# Designing a nanobody for a charged and greasy protein surface

How does a small protein hold a surface that is both strongly basic and greasy? Positive side chains call for negative partners, while exposed aromatic rings call for nonpolar cover, and here the two lie side by side. The target is a DUF192 domain-containing protein from a gammaproteobacterium; the binder is a nanobody. No binding was measured: every structure is a computed model, and every outcome is a judgement of how convincing the modelled interface looks.

Target sequence: MQLRLLTILLLLVACGPSSEAVERDPALAGYFSAPLKIEGEETSHDIVAYLAVTERQRQHGLMFVRQLPDDHGMLFIYDQPRHISMWMKNTFIPLDMLFIRADGVIDSIVTDTTPHSLDSIRAANPVVAVLELNAGSVERLGIKTGDRIIYRAFTAGD

Starting binder sequence: QVQLVESGGGLVQAGGSLRLSCAASGFIEDVLSMGWYRQAPGKEREFVAAIDADSGSTYYADSVKGRFTISRDNAKNTVYLQMNSLKPEDTAVYYCAVDLINRSDDPGKLTYWGQGTQVTVSS

The predicted pose of the binder on its target:
């Protein structure tokens, strides 16, 4: 039936802030979100990522977020490779951080960060993005350096 | 260039109240957040309360929720911490913190800190 095809197409376009995001943490109300995949040698995991693309969005980050679903994260996107530094100021939940090269490859991982910590967490090498997940996600999903983030901001490795 | 001056600390009896003030001077634009941290002797500096400058929402550490209230007066560039029902465990140096947007790749350079004001709660 023709109506079912239109319904499917509308679901593919519903990425971003909406009034139906009533269960979203209030600190995330102004962020667009998008699906991405984390792919290893024999694994693939779907994540809904909030997108931090402006300077204000990246510096605000996950500050004040009290809960984040285990299949959700925040993707911090930068315009050029750099030694990105992160910290946990005003960040209430512990995190795992994935530092991502321009080709989507995970360059380095920091796990189980300390809420409210004022310490700087610096990328080992220049990267273009950071994906932040709940602490424990790296272990639970078997994520490793060399795994790949599949998202349109990254160039395909093929 | 931004300076933060805390005031309102002192000695107070348990169950009492104090109001801390943090006056900001200098060029203040692109504020991301404002807040209070505290440090008791022999302990790490800990989060107390904050205001998200974007939403105006307030946030509190579990240990102070319901007793402390953070607020701001934009006209005076001042942040307040009303502390009620004070306990001996609230004894600490209280630091004001203001985060500004900047282009540094070091997040620690976002924050301006005050010099701190002592709060002592006697039992």
């Amino acid at each position: 039936m023709q109506l079912r095809l239109l319904t499917i197409l509308l679901l593919l376009v519903a990425c971003g802030p909406s009034s139906e995001a009533v269960e979203r943490d209030p600190a995330l109300a102004g962020y667009f979100s998008a699906p991405l995949k984390i792919e290893g040698e024999e694994t693939s995991h779907d994540i809904v990522a909030y997108l931090a693309v402006t300077e204000r969005q990246r510096q605000h980050g996950l500050m004040f977020v009290r809960q984040l679903p285990d299949d959700h994260g925040m993707l911090f996107i930068y315009d050029q490779p750099r030694h990105i530094s992160m910290w946990m100021k005003n960040t209430f939940i512990p995190l795992d951080m994935l530092f991502i090269r321009a080709d989507g490859v995970i360059d380095s991982i920091v796990t189980d960060t300390t809420p409210h910590s004022l310490d700087s967490i610096r990328a080992a090498n220049p990267v273009v993005a950071v994906l932040e997940l709940n602490a424990g996600s790296v272990e639970r999903l078997g994520i490793k350096t060399g795994d790949r983030i599949i998202y349109r901001a990254f160039t395909a490795g093929d | 260039q931004v300076q933060l001056v805390e005031s309102g600390g002192g000695l107070v009896q348990a169950g009492g109240s104090l109001r801390l003030s943090c006056a900001a001077s200098g060029f203040i634009e692109d504020v991301l957040s404002m807040g209070w941290y505290r440090q008791a002797p022999g302990k790490e500096r800990e989060f107390v309360a904050a205001i998200d400058a974007d939403s105006g929402s307030t946030y509190y550490a579990d240990s102070v929720k319901g007793r402390f209230t953070i607020s701001r007066d934009n006209a005076k560039n001042t942040v307040y911490l009303q502390m009620n029902s004070l306990k001996p465990e609230d004894t600490a140096v209280y630091y004001c913190a203001v985060d500004l947007i900047n282009r540094s790749d070091d997040p620690g350079k976002l924050t301006y800190w005050g010099q701190g004001t002592q709060v002592t709660v006697s039992s």

Residues are numbered sequentially along each chain shown, not by an antibody scheme. On the target, Arg56, Arg58, Arg66 and Lys89 supply positive charge, while Phe64, Trp87 and Phe92 supply aromatic surface. The binder meets them mainly through its variable loops, CDR1, CDR2 and CDR3. In the starting model, binder Asp54 pairs with target Arg56, binder Asp99 pairs with target Lys89, and binder Leu32 covers the ground around Arg56 and His60. Each variant below is built on the running best, which at first is the starting design.

1. What happens if two CDR3 residues change together, isoleucine 101 to serine and threonine 111 to glutamate? The modelled interaction gets weaker, so the starting design remains the running best. Ile101 rested on target Arg56 and Gln59; Ser101 keeps only a hydrogen bond to Gln59. Thr111 lay against target Lys89, and Glu111 forms a salt bridge with it and also meets Trp87. Perhaps the small, polar serine gives up nonpolar cover that the new charge pair does not repay, though the two changes are not separated.

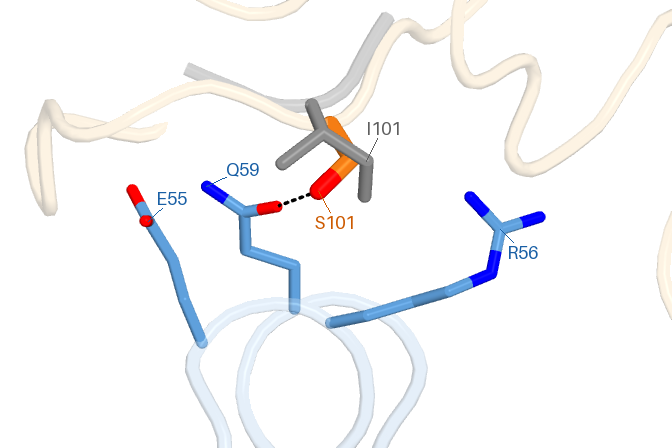
Close-up of isoleucine 101 to serine, with the old side chain gray, the new one orange, and target residues Glu55, Arg56 and Gln59 blue. Throughout, dashed lines are the polar contacts of just the one model drawn; the discussion ignores those that don't recur across predictions.

2. Now take aspartate 30 to lysine in CDR1, with asparagine 102 to arginine and proline 107 to serine in CDR3. How does the trio fare? The modelled interaction gets much weaker, and the running best is unchanged. Residue 30 only grazes target Arg56 before and after. Arg102 loses the backbone hydrogen bond that Asn102 made to target Gln59, and Ser107 loses Pro107's contact with Ser85, Met86 and Trp87. Unchanged Leu110 also lets go of Gln59. One likely factor is charge, since Lys30 brings a positive group towards a positive arginine.

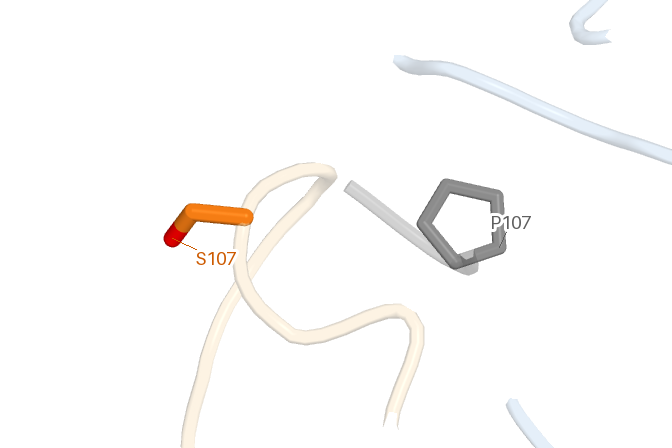
Close-up of proline 107 to serine, with the old binder laid onto the new pose and no target residue close enough to be drawn.

3. Would gentler swaps behave differently: aspartate 54 to glutamate in CDR2, with proline 107 to serine and leucine 110 to isoleucine in CDR3? The modelled interaction gets weaker, and again nothing is carried forward. Glu54 keeps the salt bridge to target Arg56. Ser107 trades Pro107's broad contact for a side-chain hydrogen bond to the backbone of target Ser85, and Ile110 loses Leu110's contact with Gln59. Nearby, binder Asp52 gains a salt bridge with Arg56 but leaves His60 and Phe64, while Ser33 drops its hydrogen bond to Asn90. The lost nonpolar cover may matter more than the charges gained.

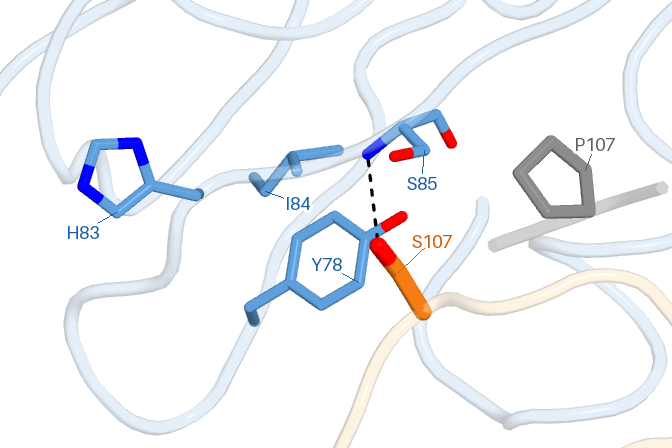
Close-up of proline 107 to serine, with the old binder laid onto the new pose and target residues Tyr78, His83, Ile84 and Ser85 drawn.

4. In CDR1, what follows from valine 31 to glycine together with leucine 32 to arginine? The modelled interaction becomes far weaker, and the running best stays put. Val31 had made a backbone hydrogen bond to target Arg56, and Leu32 had covered Arg56, Gln59, His60 and Met63. The new model is too uncertain for its contacts to be read. Still, placing a positive arginine where leucine met Arg56 invites repulsion, which is a plausible part of the loss.

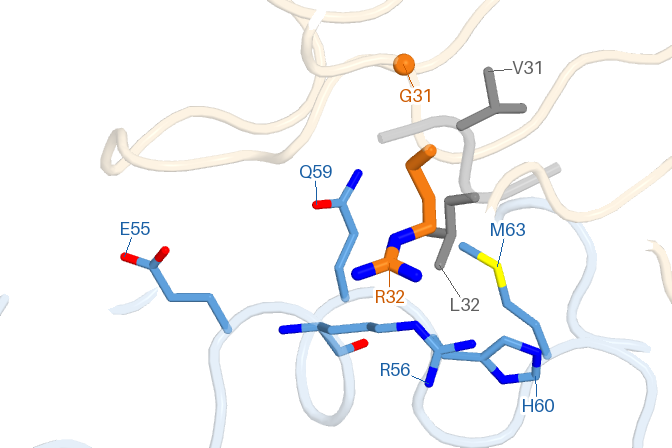
Close-up of leucine 32 to arginine and valine 31 to glycine, with target residues Glu55, Arg56, Gln59, His60 and Met63 drawn.

5. Suppose CDR2 becomes more nonpolar, with aspartate 52 to phenylalanine and tyrosine 59 to phenylalanine. What then? The modelled interaction weakens, and neither change is kept. Phe52 still lies against target His60 and Phe64, but Asp52's hydrogen bond to His60 is gone. Phe59 stays on Phe64, leaves Phe92 and reaches Ala27. Binder Ser33 also loses its contacts with Phe64 and Asn90. Losing the acidic group beside His60 may be part of the cost; the pair cannot say how much belongs to each change.

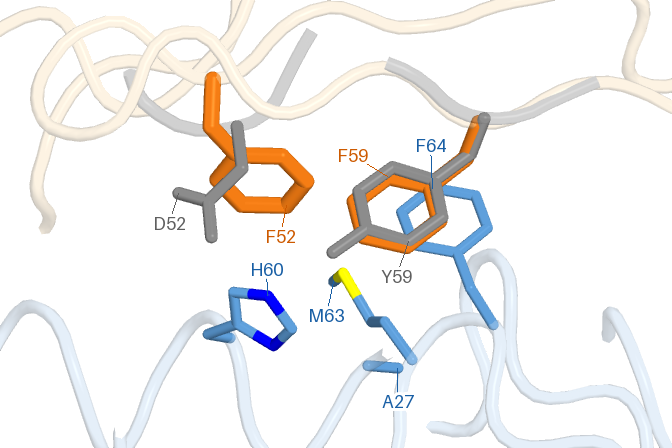
Close-up of tyrosine 59 to phenylalanine and aspartate 52 to phenylalanine, with the old binder laid onto the new pose and target residues Ala27, His60, Met63 and Phe64 drawn.

6. Can extra aromatic rings help: aspartate 30 to tryptophan in CDR1, aspartate 106 to tyrosine and threonine 111 to tyrosine in CDR3? The modelled interaction gets much weaker, leaving the running best as it was. Before the changes, Asp30 only skimmed target Arg56, Asp106 had no lasting contact and Thr111 lay against Lys89. The new placement is too doubtful to interpret. Removing two negative charges from a binder that faces a basic surface is one possible reason.

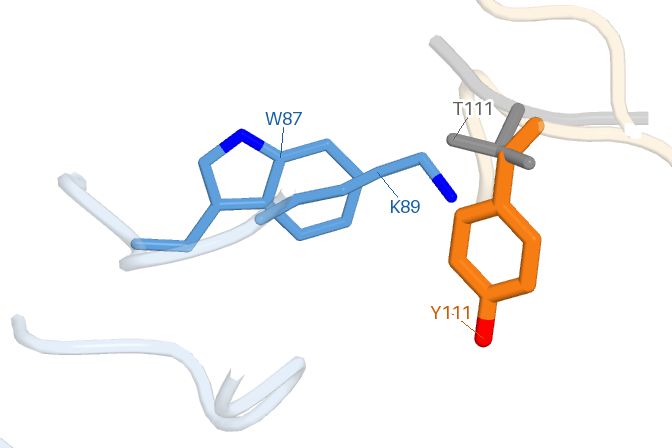
Close-up of threonine 111 to tyrosine, with target residues Trp87 and Lys89 drawn.

7. What if contact residues simply grow: leucine 32 to phenylalanine and serine 33 to threonine in CDR1, with isoleucine 101 to phenylalanine in CDR3? The modelled interaction is again much weaker, and the starting design continues as the running best. Leu32 had covered target Arg56, Gln59, His60 and Met63; Ser33 had met Phe64 and hydrogen-bonded to Asn90; Ile101 had rested on Arg56 and Gln59. No trustworthy new arrangement emerges. The added bulk may not fit, but the model cannot show which residue is to blame.

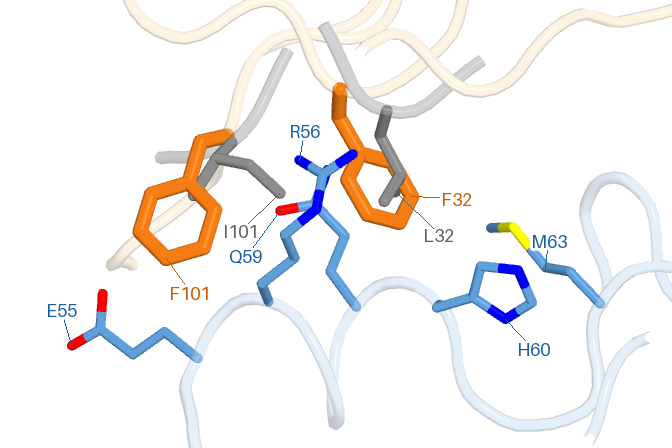
Close-up of leucine 32 to phenylalanine and isoleucine 101 to phenylalanine, with target residues Glu55, Arg56, Gln59, His60 and Met63 drawn.

8. Consider a single change in CDR3, arginine 103 to proline. Does it matter? The modelled interaction gets stronger, and Pro103 joins the running best. Yet arginine and proline alike only skim target Glu55, so the contacts do not explain the gain.

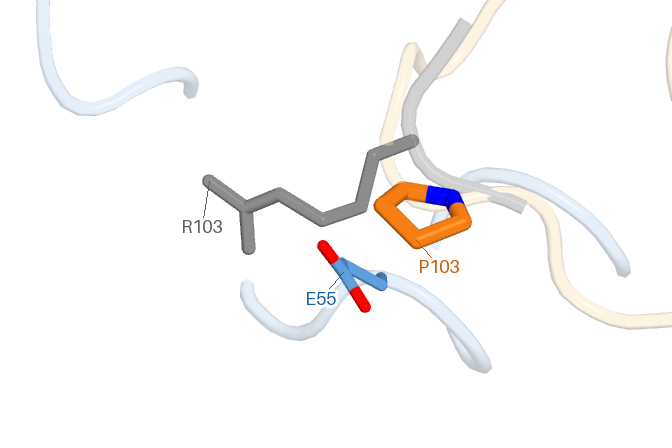
Close-up of arginine 103 to proline, with target residue Glu55 drawn.

9. With Pro103 in place, how do aspartate 52 to asparagine in CDR2, and glycine 108 to aspartate and threonine 111 to valine in CDR3, perform together? The modelled interaction gets weaker, so all three are dropped. Asn52 keeps its contact with target Phe64 but loses both the hydrogen bond to His60 and the contact with it. Asp108 gives up Gly108's slight brush with Trp87, while Val111 stays on Lys89 and adds Trp87. Asparagine is close to aspartate in size but uncharged, so the missing charge near His60 may contribute.

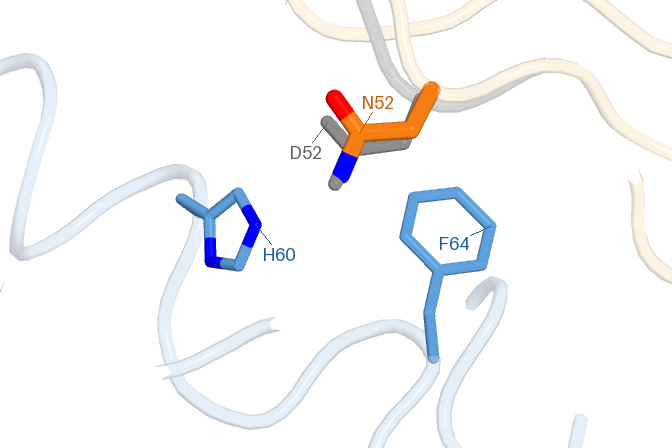
Close-up of aspartate 52 to asparagine, with target residues His60 and Phe64 drawn.

10. What comes of leucine 32 to phenylalanine in CDR1 paired with glycine 108 to leucine in CDR3? The modelled interaction gets much weaker, and the running best does not move. Phe32 still covers target Arg56, Gln59 and His60, and its backbone hydrogen-bonds to Arg56. Leu108 merely grazes Trp87 and Leu118. The losses lie elsewhere: binder Ser33 releases Phe64 and Asn90, and binder Tyr37 leaves Lys89. The larger ring at 32 may push its neighbor aside, though Leu108 could share the blame.

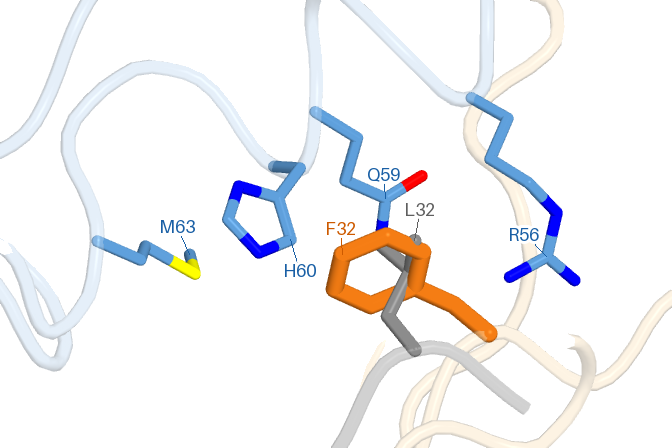
Close-up of leucine 32 to phenylalanine, with target residues Arg56, Gln59, His60 and Met63 drawn.

11. And glycine 108 to proline, alone? The modelled interaction stays about as strong, so the running best is kept without it. Pro108 now lies against target Ser85, Met86 and Trp87, and its backbone hydrogen-bonds to Gln59. In exchange, neighboring Pro107 leaves Ser85 and Trp87, and Leu110 leaves Gln59. The new nonpolar cover seems largely to replace the old.

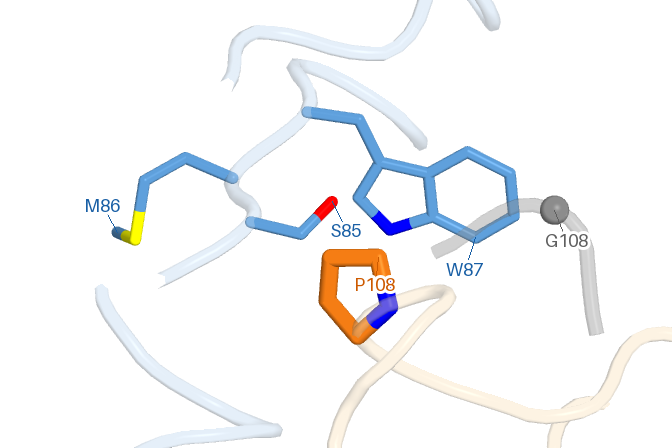
Close-up of glycine 108 to proline, with the old binder laid onto the new pose and target residues Ser85, Met86 and Trp87 drawn.

12. Back in CDR2, what do alanine 53 to glycine and tyrosine 59 to phenylalanine do as a pair? The modelled interaction gets stronger, and both changes enter the running best. Residue 53 only grazes target Arg56 either way. Phe59 keeps Tyr59's contacts with Phe64 and Phe92 and adds Arg66, while binder Asp54 gains a hydrogen bond to His60. A ring without a hydroxyl may suit this aromatic patch, but Gly53 could also have helped.

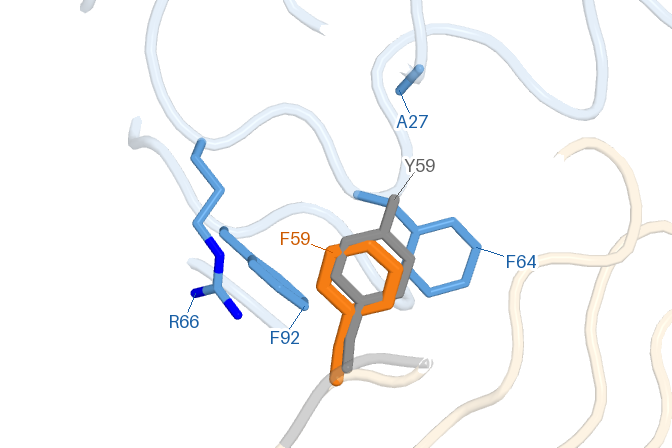
Close-up of tyrosine 59 to phenylalanine, with target residues Ala27, Phe64, Arg66 and Phe92 drawn.

13. How much rests on one small CDR1 side chain, if serine 33 changes to glycine? The modelled interaction gets weaker, and Ser33 stays. Gly33 only brushes target Phe64 and loses the hydrogen bond to Asn90. Binder Asp99 picks up a hydrogen bond to Asn90, but this does not rescue the variant. Because the change stands alone, the loss can be tied to it, probably through the missing polar side chain.

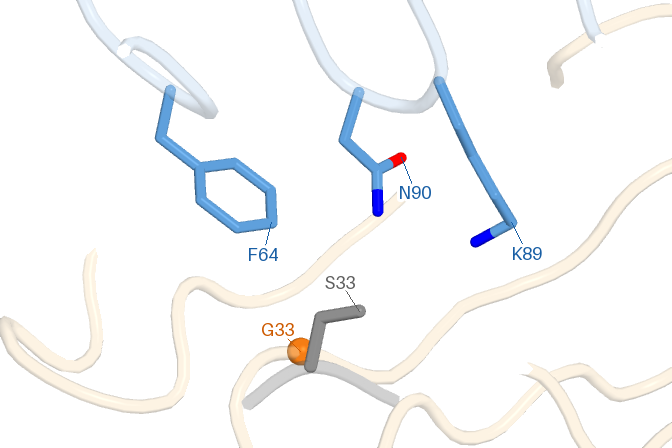
Close-up of serine 33 to glycine, with target residues Phe64, Lys89 and Asn90 drawn.

14. What if a stretch of CDR3 is rewritten: proline 107 to glutamate, glycine 108 to proline and lysine 109 to proline? The modelled interaction gets stronger, and the three changes are carried forward. Glu107 gives up Pro107's contact with target Ser85, Met86 and Trp87 for a salt bridge with Arg122. Pro108 covers Ser85 and Trp87, and Pro109 covers Gln59 and Trp87. Binder Asp105 does lose its salt bridge with Arg82. A plausible reading is that the prolines restore nonpolar cover while the glutamate adds a charge pair, but the credit belongs to the group.

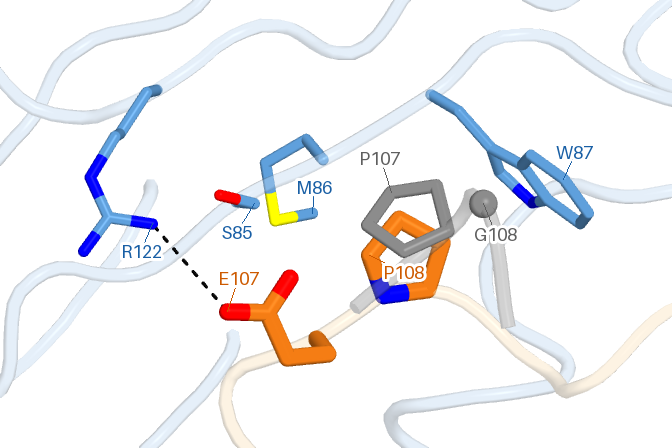
Close-up of proline 107 to glutamate and glycine 108 to proline, with the old binder laid onto the new pose and target residues Ser85, Met86, Trp87 and Arg122 drawn.

15. Finally, can negative charge be moved within CDR2, by alanine 50 to glutamate and aspartate 54 to threonine? The modelled interaction gets much weaker, and the running best stands. Glu50 looks busy, with a salt bridge to target Lys89 and a hydrogen bond to Asn90. Thr54 keeps only a hydrogen bond to Arg56, losing Asp54's salt bridge there and its contacts with His60. The lost charge at 54 may outweigh the one gained at 50, though the pair is not separated.

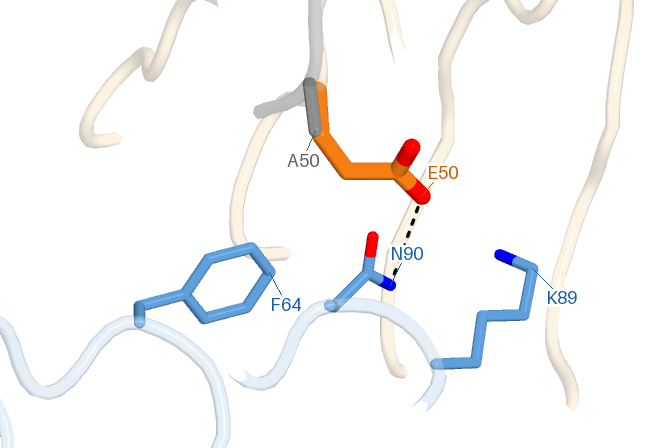
Close-up of alanine 50 to glutamate, with target residues Phe64, Lys89 and Asn90 drawn.

The overall best is therefore the design from the fourteenth variant, carrying Gly53, Phe59, Pro103, Glu107, Pro108 and Pro109. Its modelled interaction is far stronger than the starting design's.

Final binder sequence: QVQLVESGGGLVQAGGSLRLSCAASGFIEDVLSMGWYRQAPGKEREFVAAIDGDSGSTFYADSVKGRFTISRDNAKNTVYLQMNSLKPEDTAVYYCAVDLINPSDDEPPLTYWGQGTQVTVSS

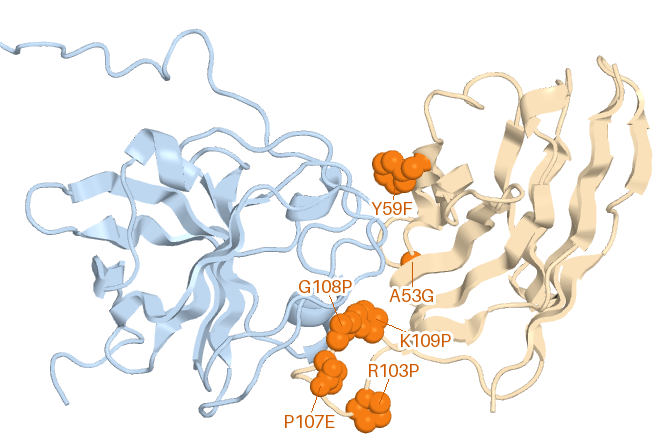
The whole final complex, with the target pale blue, the binder pale orange, and the side chains that differ from the start shown as orange spheres.

What, then, does this target want from a binder? The predictions favor acidic side chains facing its basic residues: Asp54 towards Arg56 and His60, Asp99 towards Lys89, and Glu107 towards Arg122. Asp52 also appears worth keeping beside His60, since both replacements occur in weaker variants, though never alone.

Between the charges, the predictions favor nonpolar side chains of fitting size. Leu32 and Ile101 cover the ground around Arg56 and Gln59, and every replacement tried at either position belongs to a weaker group. Phe59 suits the patch around Phe64 and Phe92 in the final design, but it also appears in a weaker pair, so its value depends on its company. Pro108 alone changes little; with Glu107 and Pro109 it belongs to a clear predicted gain.

Small details count too. Ser33 is best left as serine, the clearest lesson here because its change to glycine was tested alone. Pro103 helps alone as well, for reasons the contacts do not reveal. What the predictions advise against is positive charge near Arg56, extra bulk in CDR1, and trading Asp54's charge for a new one at position 50. A new contact, even a salt bridge, is no guarantee of a stronger predicted interface if the surrounding ones are lost.